# Nanobody substitutions against a Veillonella DUF4911 protein

The target, a DUF4911 domain-containing protein from unclassified Veillonella: MQTQAIAYDPQYVYFQIDRSQTNYVNRILEGYEYVGVMTTVNTEGLCMIRTTESTRELAKEILQSLPVSVTLLDTIE

The starting nanobody: QVQLQESGGGLVQPGGSLRLSCAASGRTSGRRSSSWFRQAPGKEREFVAVAIRIRDRTFYADSVQGRFTVSRDDAKNTVYLQMNSLKPEDTAVYYCAINIRISKYYSELYWGQGTQVTVSA

Here is the predicted structure of the unmutated complex.
Amino acid sequence: MQTQAIAYDPQYVYFQIDRSQTNYVNRILEGYEYVGVMTTVNTEGLCMIRTTESTRELAKEILQSLPVSVTLLDTIE
Amino acid sequence: QVQLQESGGGLVQPGGSLRLSCAASGRTSGRRSSSWFRQAPGKEREFVAVAIRIRDRTFYADSVQGRFTVSRDDAKNTVYLQMNSLKPEDTAVYYCAINIRISKYYSELYWGQGTQVTVSA
């Protein structure tokens, strides 16, 4: 388990997807105005969304609706 | 348990149209999105279209944008893919998938068995 390189920041939403799907997920997030900016954290599919306090929960709901497997990391690491 | 049944595939000439259906049965509560993927021989499965419940948004792969339309009928637990202006490169097995929320922290796609679409003169 390699989680030491990631500092948890409650302001942001962290999630894991397959690395081949990062561009696809980013395009969907851009289609949801006012959600936040997605950034890849590493080359293995770890991502984050730069959200505000008011958009954080909406961002999580959108991620959990995508046609890809998504694992949220915001409460464990 | 969720089961998905695709239908509506077949042989069509270039420029033609087909409408695919995907009927869901079983435990469909918690469904957040319904989507279509396709796989041509010798190629990896690729995204085609998705309908997401949040703000009723639809998204498409660039290769089908403007030609394909995804829609859903929640009363029938069915999602549709209207395919217009079909091209030979649209030839593939088309798969329906639904996103089911597994827990607060992750979700999973459930897949149908596929329906063949062939676009050929």
């Amino acid at each position: 388990m390699q989680t030491q390189a990631i500092a948890y920041d409650p302001q942001y939403v962290y999630f894991q997807i397959d690395r081949s799907q990062t561009n696809y997920v980013n395009r969907i997030l851009e289609g949801y105005e006012y959600v936040g900016v997605m950034t890849t954290v590493n080359t293995e599919g770890l991502c984050m969304i730069r959200t505000t306090e008011s958009t954080r929960e909406l961002a999580k709901e959108i991620l959990q609706s995508l046609p890809v497997s998504v694992t949220l990391l915001d409460t464990i690491e | 348990q969720v089961q998905l049944q695709e239908s509506g595939g077949g042989l069509v000439q270039p420029g033609g149209s087909l409408r695919l259906s995907c009927a869901a049965s079983g435990r469909t509560s918690g469904r957040r999105s319904s989507s279509w993927f396709r796989q041509a021989p010798g190629k990896e499965r690729e995204f085609v279209a998705v309908a997401i419940r949040i703000r009723d948004r639809t998204f498409y792969a660039d290769s089908v944008q403007g030609r394909f339309t995804v829609s859903r009928d929640d009363a029938k637990n069915t999602v549709y893919l209207q395919m217009n202006s079909l091209k030979p490169e649209d030839t593939a097995v088309y798969y329906c998938a639904i996103n089911i929320r597994i827990s607060k922290y992750y979700s999973e796609l459930y897949w149908g068995q596929g329906t063949q679409v062939t676009v050929s003169a």

The site spans helical target residues (Y24, R27, I28, G31 and E61 to S65), loop residues (Y32 and L66 to S69) and a strand (V70 to L72). Numbering is sequential along each chain, not by antibody convention.

All structures and effects on binding are computational predictions, not measurements. Each variant is compared with the baseline, the best design so far. Substitutions always belong to the binder.

## S35→R and N99→R

How do S35→R and N99→R together affect binding?

Result: Very unfavourably, by prediction. In the baseline, CDR1's S35 grazes target P67, while CDR3's N99 rests on target S65 and hydrogen-bonds to the backbone of Q64 and L66. The variant has no reliable pose. Either arginine might crowd this loop.

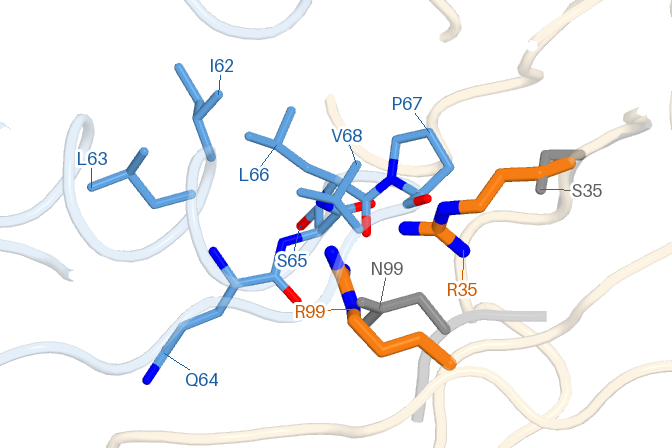
S35→R and N99→R, overlaid on the earlier pose near target I62 to V68, with old side chains gray, new ones orange and target residues blue. Here and below, any dashes link polar atoms that lie close in one sampled model; the text counts only contacts that most of the models share.

## R101→K

Does R101→K improve binding?

Result: No, it is predicted to be roughly neutral. In CDR3, arginine's hydrogen bond to target Q64 gives way to lysine's faint contact with E61, while binder Y105 gains packing on target L72. The hydrogen bond appears dispensable.

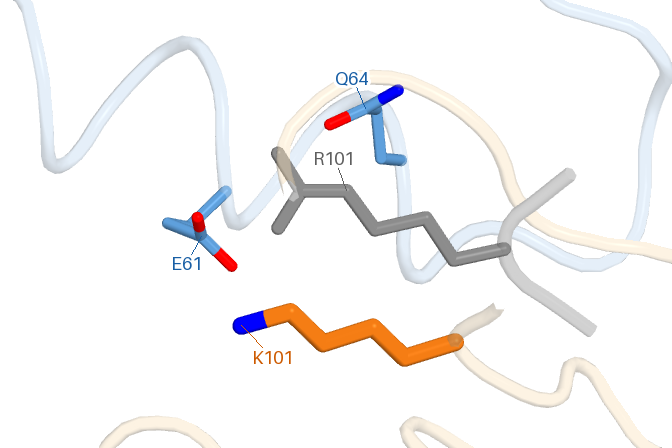
R101→K beside target E61 and Q64.

## F59→S and L109→T

Do F59→S and L109→T compromise binding?

Result: Yes, predicted binding weakens. CDR2's F59 covers target I28, G31 and Y32, whereas serine only brushes I28. CDR3's L109 lies against target P67 and V68, whereas threonine hardly reaches P67. Binder N99 and K104 also lose hydrogen bonds to Q64. Reduced nonpolar packing at either position could be responsible.

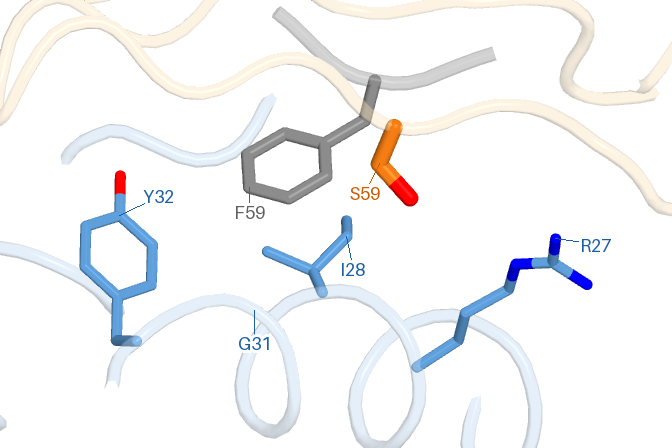
F59→S beside target R27, I28, G31 and Y32.

## R101→Y

If R101→Y were made, would binding suffer?

Result: No, it is expected to hold steady. Tyrosine gives up the hydrogen bond to target Q64 and finds no lasting contact, again suggesting that this side chain contributes little.

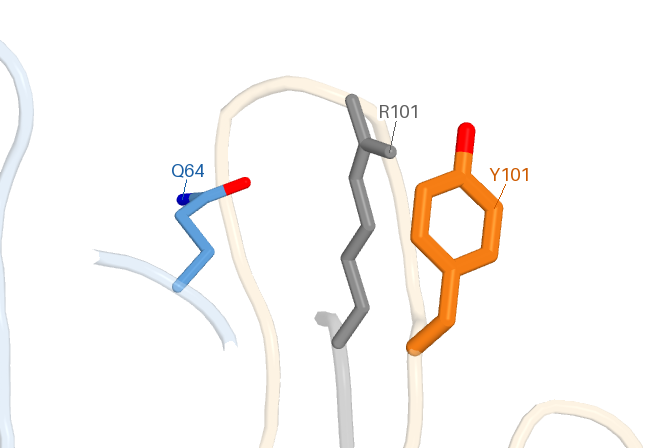
R101→Y beside target Q64.

## S35→R and S107→K

Is the variant with S35→R and S107→K worse than the baseline?

Result: Yes, far worse in the model. CDR3's S107 sits against target Q64 and pairs backbone to backbone with V70, but the variant cannot be placed confidently. S35→R, beside target P67, is shared with the earlier damaging pair, so lysine may not be to blame.

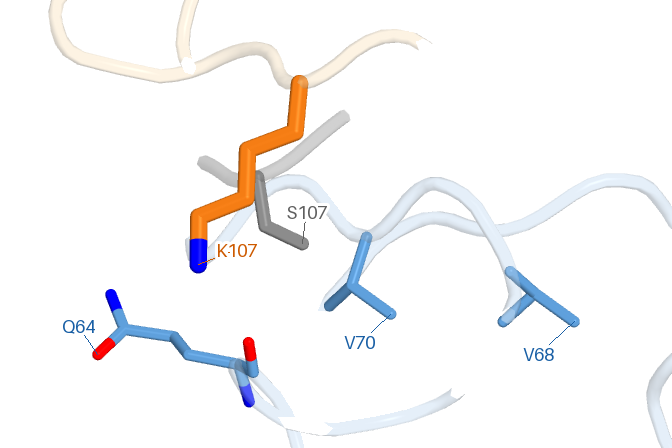
S107→K, overlaid on the earlier pose near target Q64, V68 and V70.

## V50→F

Is there any binding benefit from V50→F?

Result: None, it is a predicted liability. CDR2's V50 packs against target P67, and with phenylalanine the pose becomes uncertain. The ring is hydrophobic too, but probably too large for the space.

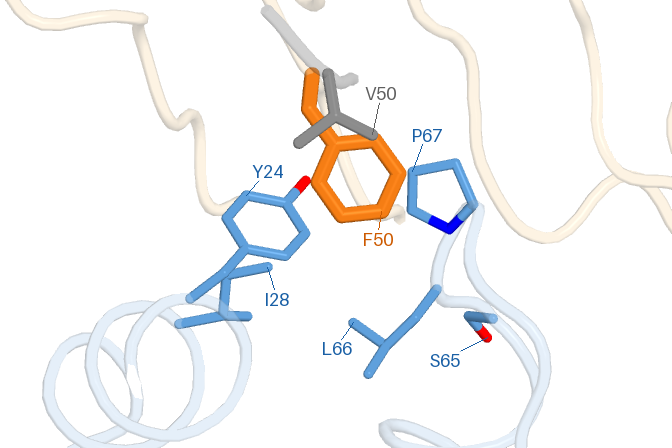
V50→F near target Y24, I28, S65, L66 and P67.

## L109→K

What effect does L109→K have on binding?

Result: Predicted binding is essentially unaltered. Lysine loses leucine's contact with target V68 but still packs on P67 and hydrogen-bonds to its backbone. Binder N99 loses its Q64 bond and S65 contact. Lysine's long carbon chain plausibly stands in for leucine.

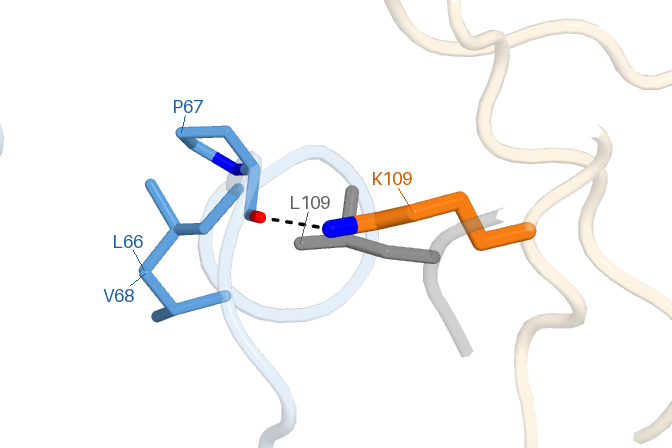
L109→K beside target L66, P67 and V68.

## V50→R

Does V50→R improve binding?

Result: No, it makes predicted binding much worse. Valine's fit against target P67 gives way to an unresolved pose. Like phenylalanine, arginine adds bulk, and it may also bury a charge against a nonpolar surface.

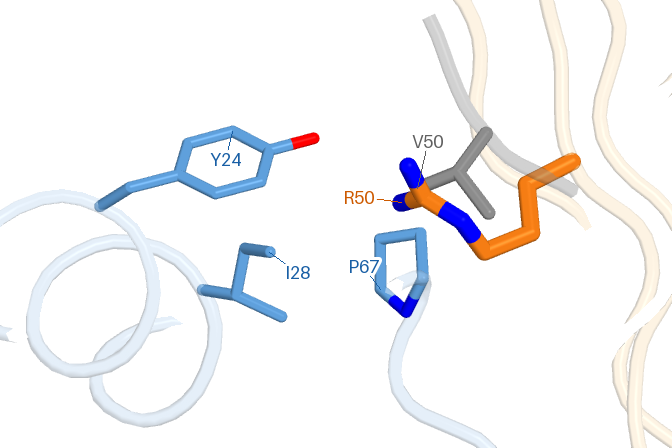
V50→R near target Y24, I28 and P67.

## S35→L

Does S35→L compromise binding relative to the baseline?

Result: Yes, severely, according to the model. Serine only skims target P67, yet leucine alone leaves no dependable pose. Along with the arginine variants, this suggests little room here: a light contact need not mean a gap to fill.

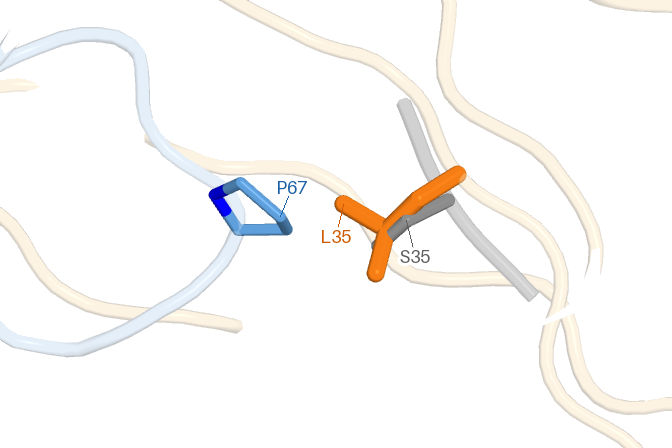
S35→L beside target P67.

## I54→V

Would binding suffer with I54→V?

Result: No, predicted binding holds. The smaller valine keeps this CDR2 position's backbone hydrogen bond to target Y32 and its packing on Y32, E61 and I62. Isoleucine's extra carbon seems unnecessary.

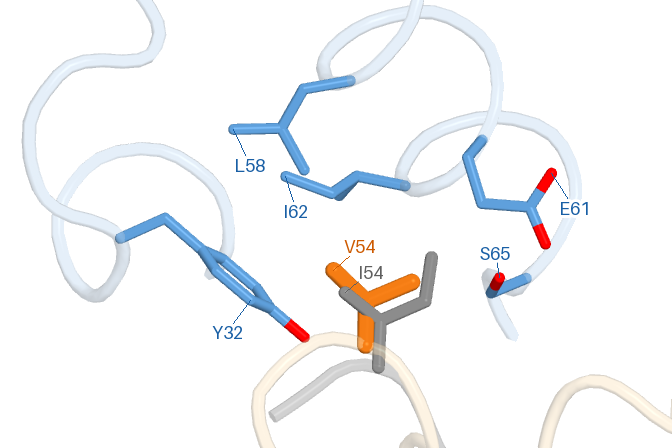
I54→V near target Y32, L58, E61, I62 and S65.

## R32→H

Is the R32→H variant worse at binding than the baseline?

Result: No, the predictions are comparable. Histidine rests on target S65 from CDR1, as arginine does. Binder S103 gains a backbone hydrogen bond to target Q64, and Y105 packs on L72, without evident benefit.

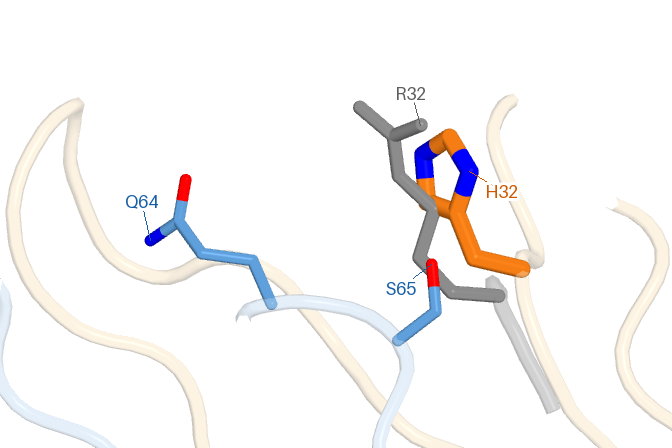
R32→H beside target Q64 and S65.

## R32→K

Does R32→K offer any binding benefit?

Result: Yes, a predicted benefit. Lysine keeps the positive charge and the contact with target S65, and binder S103 gains a backbone hydrogen bond to Q64. The neutral histidine variant has that bond too, so the contacts do not explain the gain. R32→K joins the baseline.

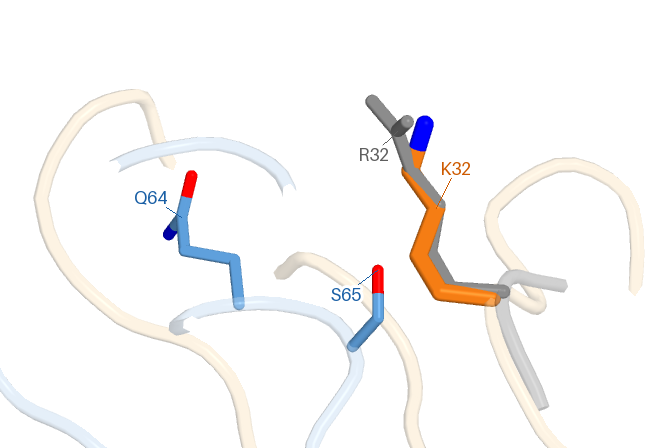
R32→K beside target Q64 and S65.

## N99→D and K104→F

How do N99→D and K104→F affect binding?

Result: Predicted binding suffers greatly. N99 now hydrogen-bonds to the backbone of target Q64, L66 and V68, while CDR3's K104 only grazes Q64 and L72. The variant has no trustworthy pose. Aspartate cannot donate hydrogen bonds to backbone carbonyls, a plausible cause, though phenylalanine may contribute.

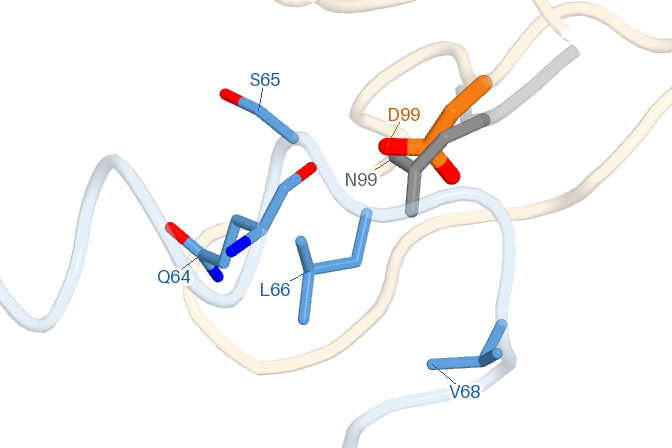
N99→D near target Q64, S65, L66 and V68.

## R57→L and S103→K

Do R57→L and S103→K improve binding?

Result: No, computed binding is far worse. In the baseline, CDR2's R57 lies on target Y32 and hydrogen-bonds to the G31 backbone, while the backbone of CDR3's S103 bonds to Q64. The variant's pose is uncertain, and the two effects cannot be separated.

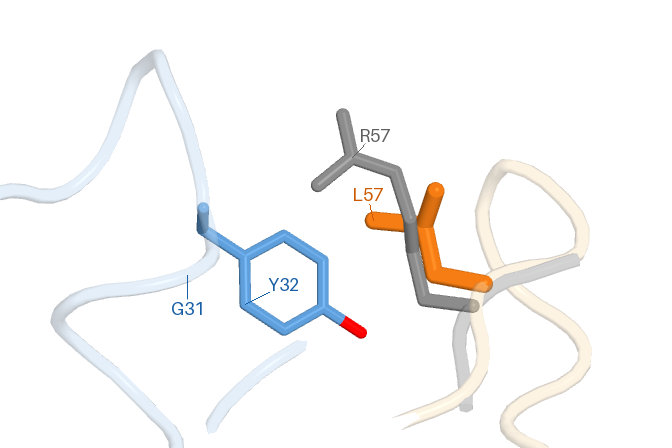
R57→L beside target G31 and Y32.

## R57→F

Does R57→F compromise binding?

Result: No, it matches the baseline in prediction. Phenylalanine loses the hydrogen bond but packs on target G31 and Y32. Binder F59 leaves those residues for target R27, and binder I52 gains contact with S65. A flat side chain covering this patch may matter more than charge.

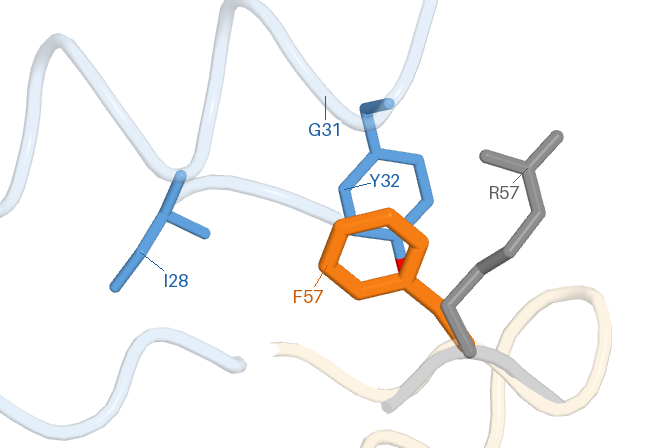
R57→F near target I28, G31 and Y32.

## I54→L

If I54→L were made, would binding suffer?

Result: No, it is predicted to improve. Leucine stops packing on target Y32 but keeps the backbone hydrogen bond to it and the contacts with E61 and I62. Binder K32 gains contact with Q64. Branching farther from the backbone than isoleucine or valine may suit this helix surface. I54→L joins the baseline.

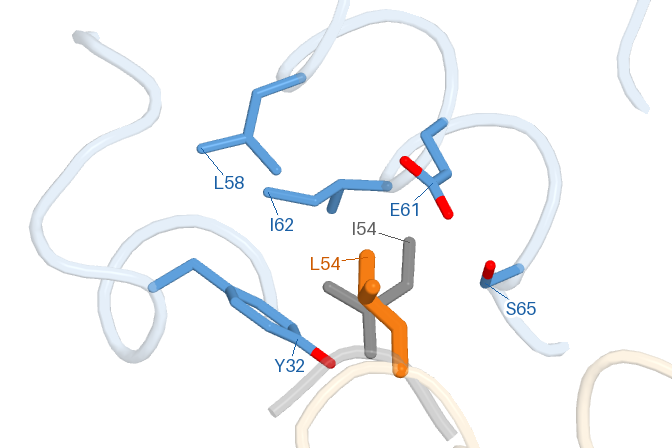
I54→L near target Y32, L58, E61, I62 and S65.

## F59→L

Is the F59→L variant worse than the baseline?

Result: Yes, much worse by prediction. Leucine keeps target I28 but loses G31 and Y32. Binder F47 loses contact with I28 and P67, and L54 its bond to Y32, though K104 gains a backbone bond to Q64. A broad ring probably suits the shallow surface at G31 better than leucine or serine.

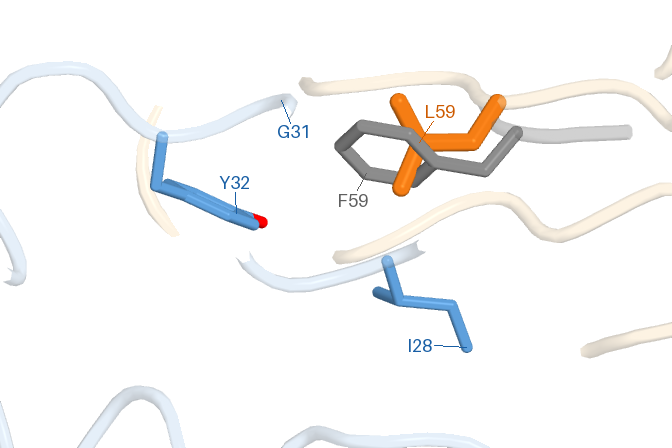
F59→L beside target I28, G31 and Y32.

## R55→N and N99→T

Is there any binding benefit from R55→N with N99→T?

Result: Yes, the pair is predicted to help. CDR2's R55 packs on target L58 in the baseline, whereas asparagine makes no steady contact. Of N99's contacts, threonine keeps only the hydrogen bond to the L66 backbone. Binder L54 loses its bond to target Y32, and Y106 its packing on T71, but K32 gains a salt bridge with E61. That bridge may explain the gain, though neither substitution can be credited alone. Both are kept.

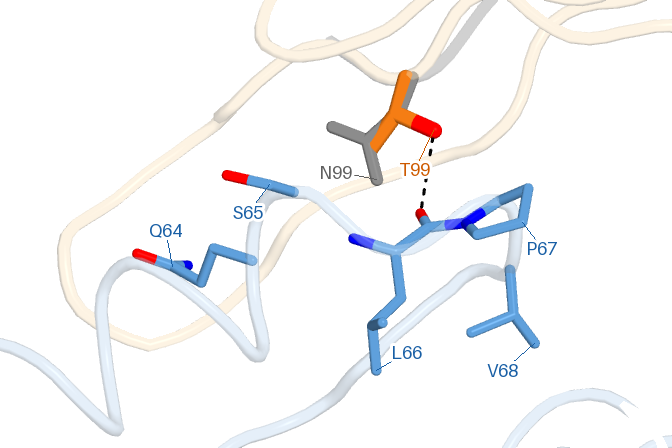
N99→T near target Q64 to V68.

## The final design

The best design carries R32→K, I54→L, R55→N and N99→T. It has a confidently modelled interface and is predicted to bind far better than the start.

Its sequence: QVQLQESGGGLVQPGGSLRLSCAASGRTSGRKSSSWFRQAPGKEREFVAVAIRLNDRTFYADSVQGRFTVSRDDAKNTVYLQMNSLKPEDTAVYYCAITIRISKYYSELYWGQGTQVTVSA

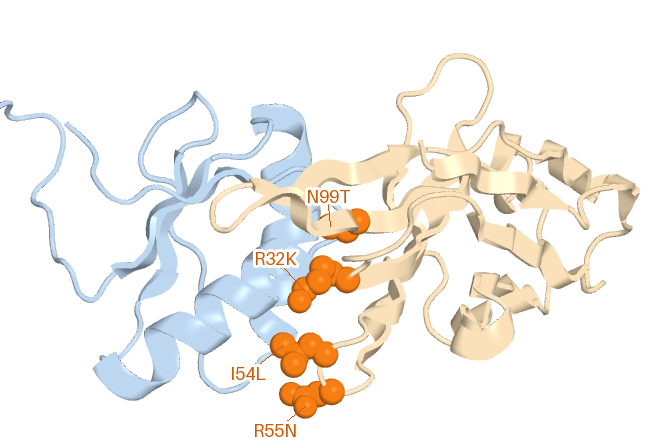
The final complex, with the target pale blue, the binder pale orange and substituted side chains as orange spheres.

## What this target wants from a binder

The predictions favor a snug fit around target P67, with a small serine at binder position 35 and a compact valine at 50. Framework F37 and F47 also pack there, though neither is varied. Target I28, G31 and Y32 appear to want an aromatic ring at binder 59, supported by arginine or phenylalanine at 57.

Along the helix bearing target E61 and I62, the predictions favor leucine at binder 54 and lysine at 32. Position 99 seems suited to a small, uncharged hydrogen-bond donor facing the target backbone. Binder Y105 and S107 pair with the target strand, and D62 forms a salt bridge with target R27, although their individual contributions are untested. Position 101 is tolerant, and 109 accepts leucine or lysine.

Avoid added bulk at binder 35 or 50, and avoid removing the ring at 59. Charge at 99 is also suspect, though it appears only in paired substitutions.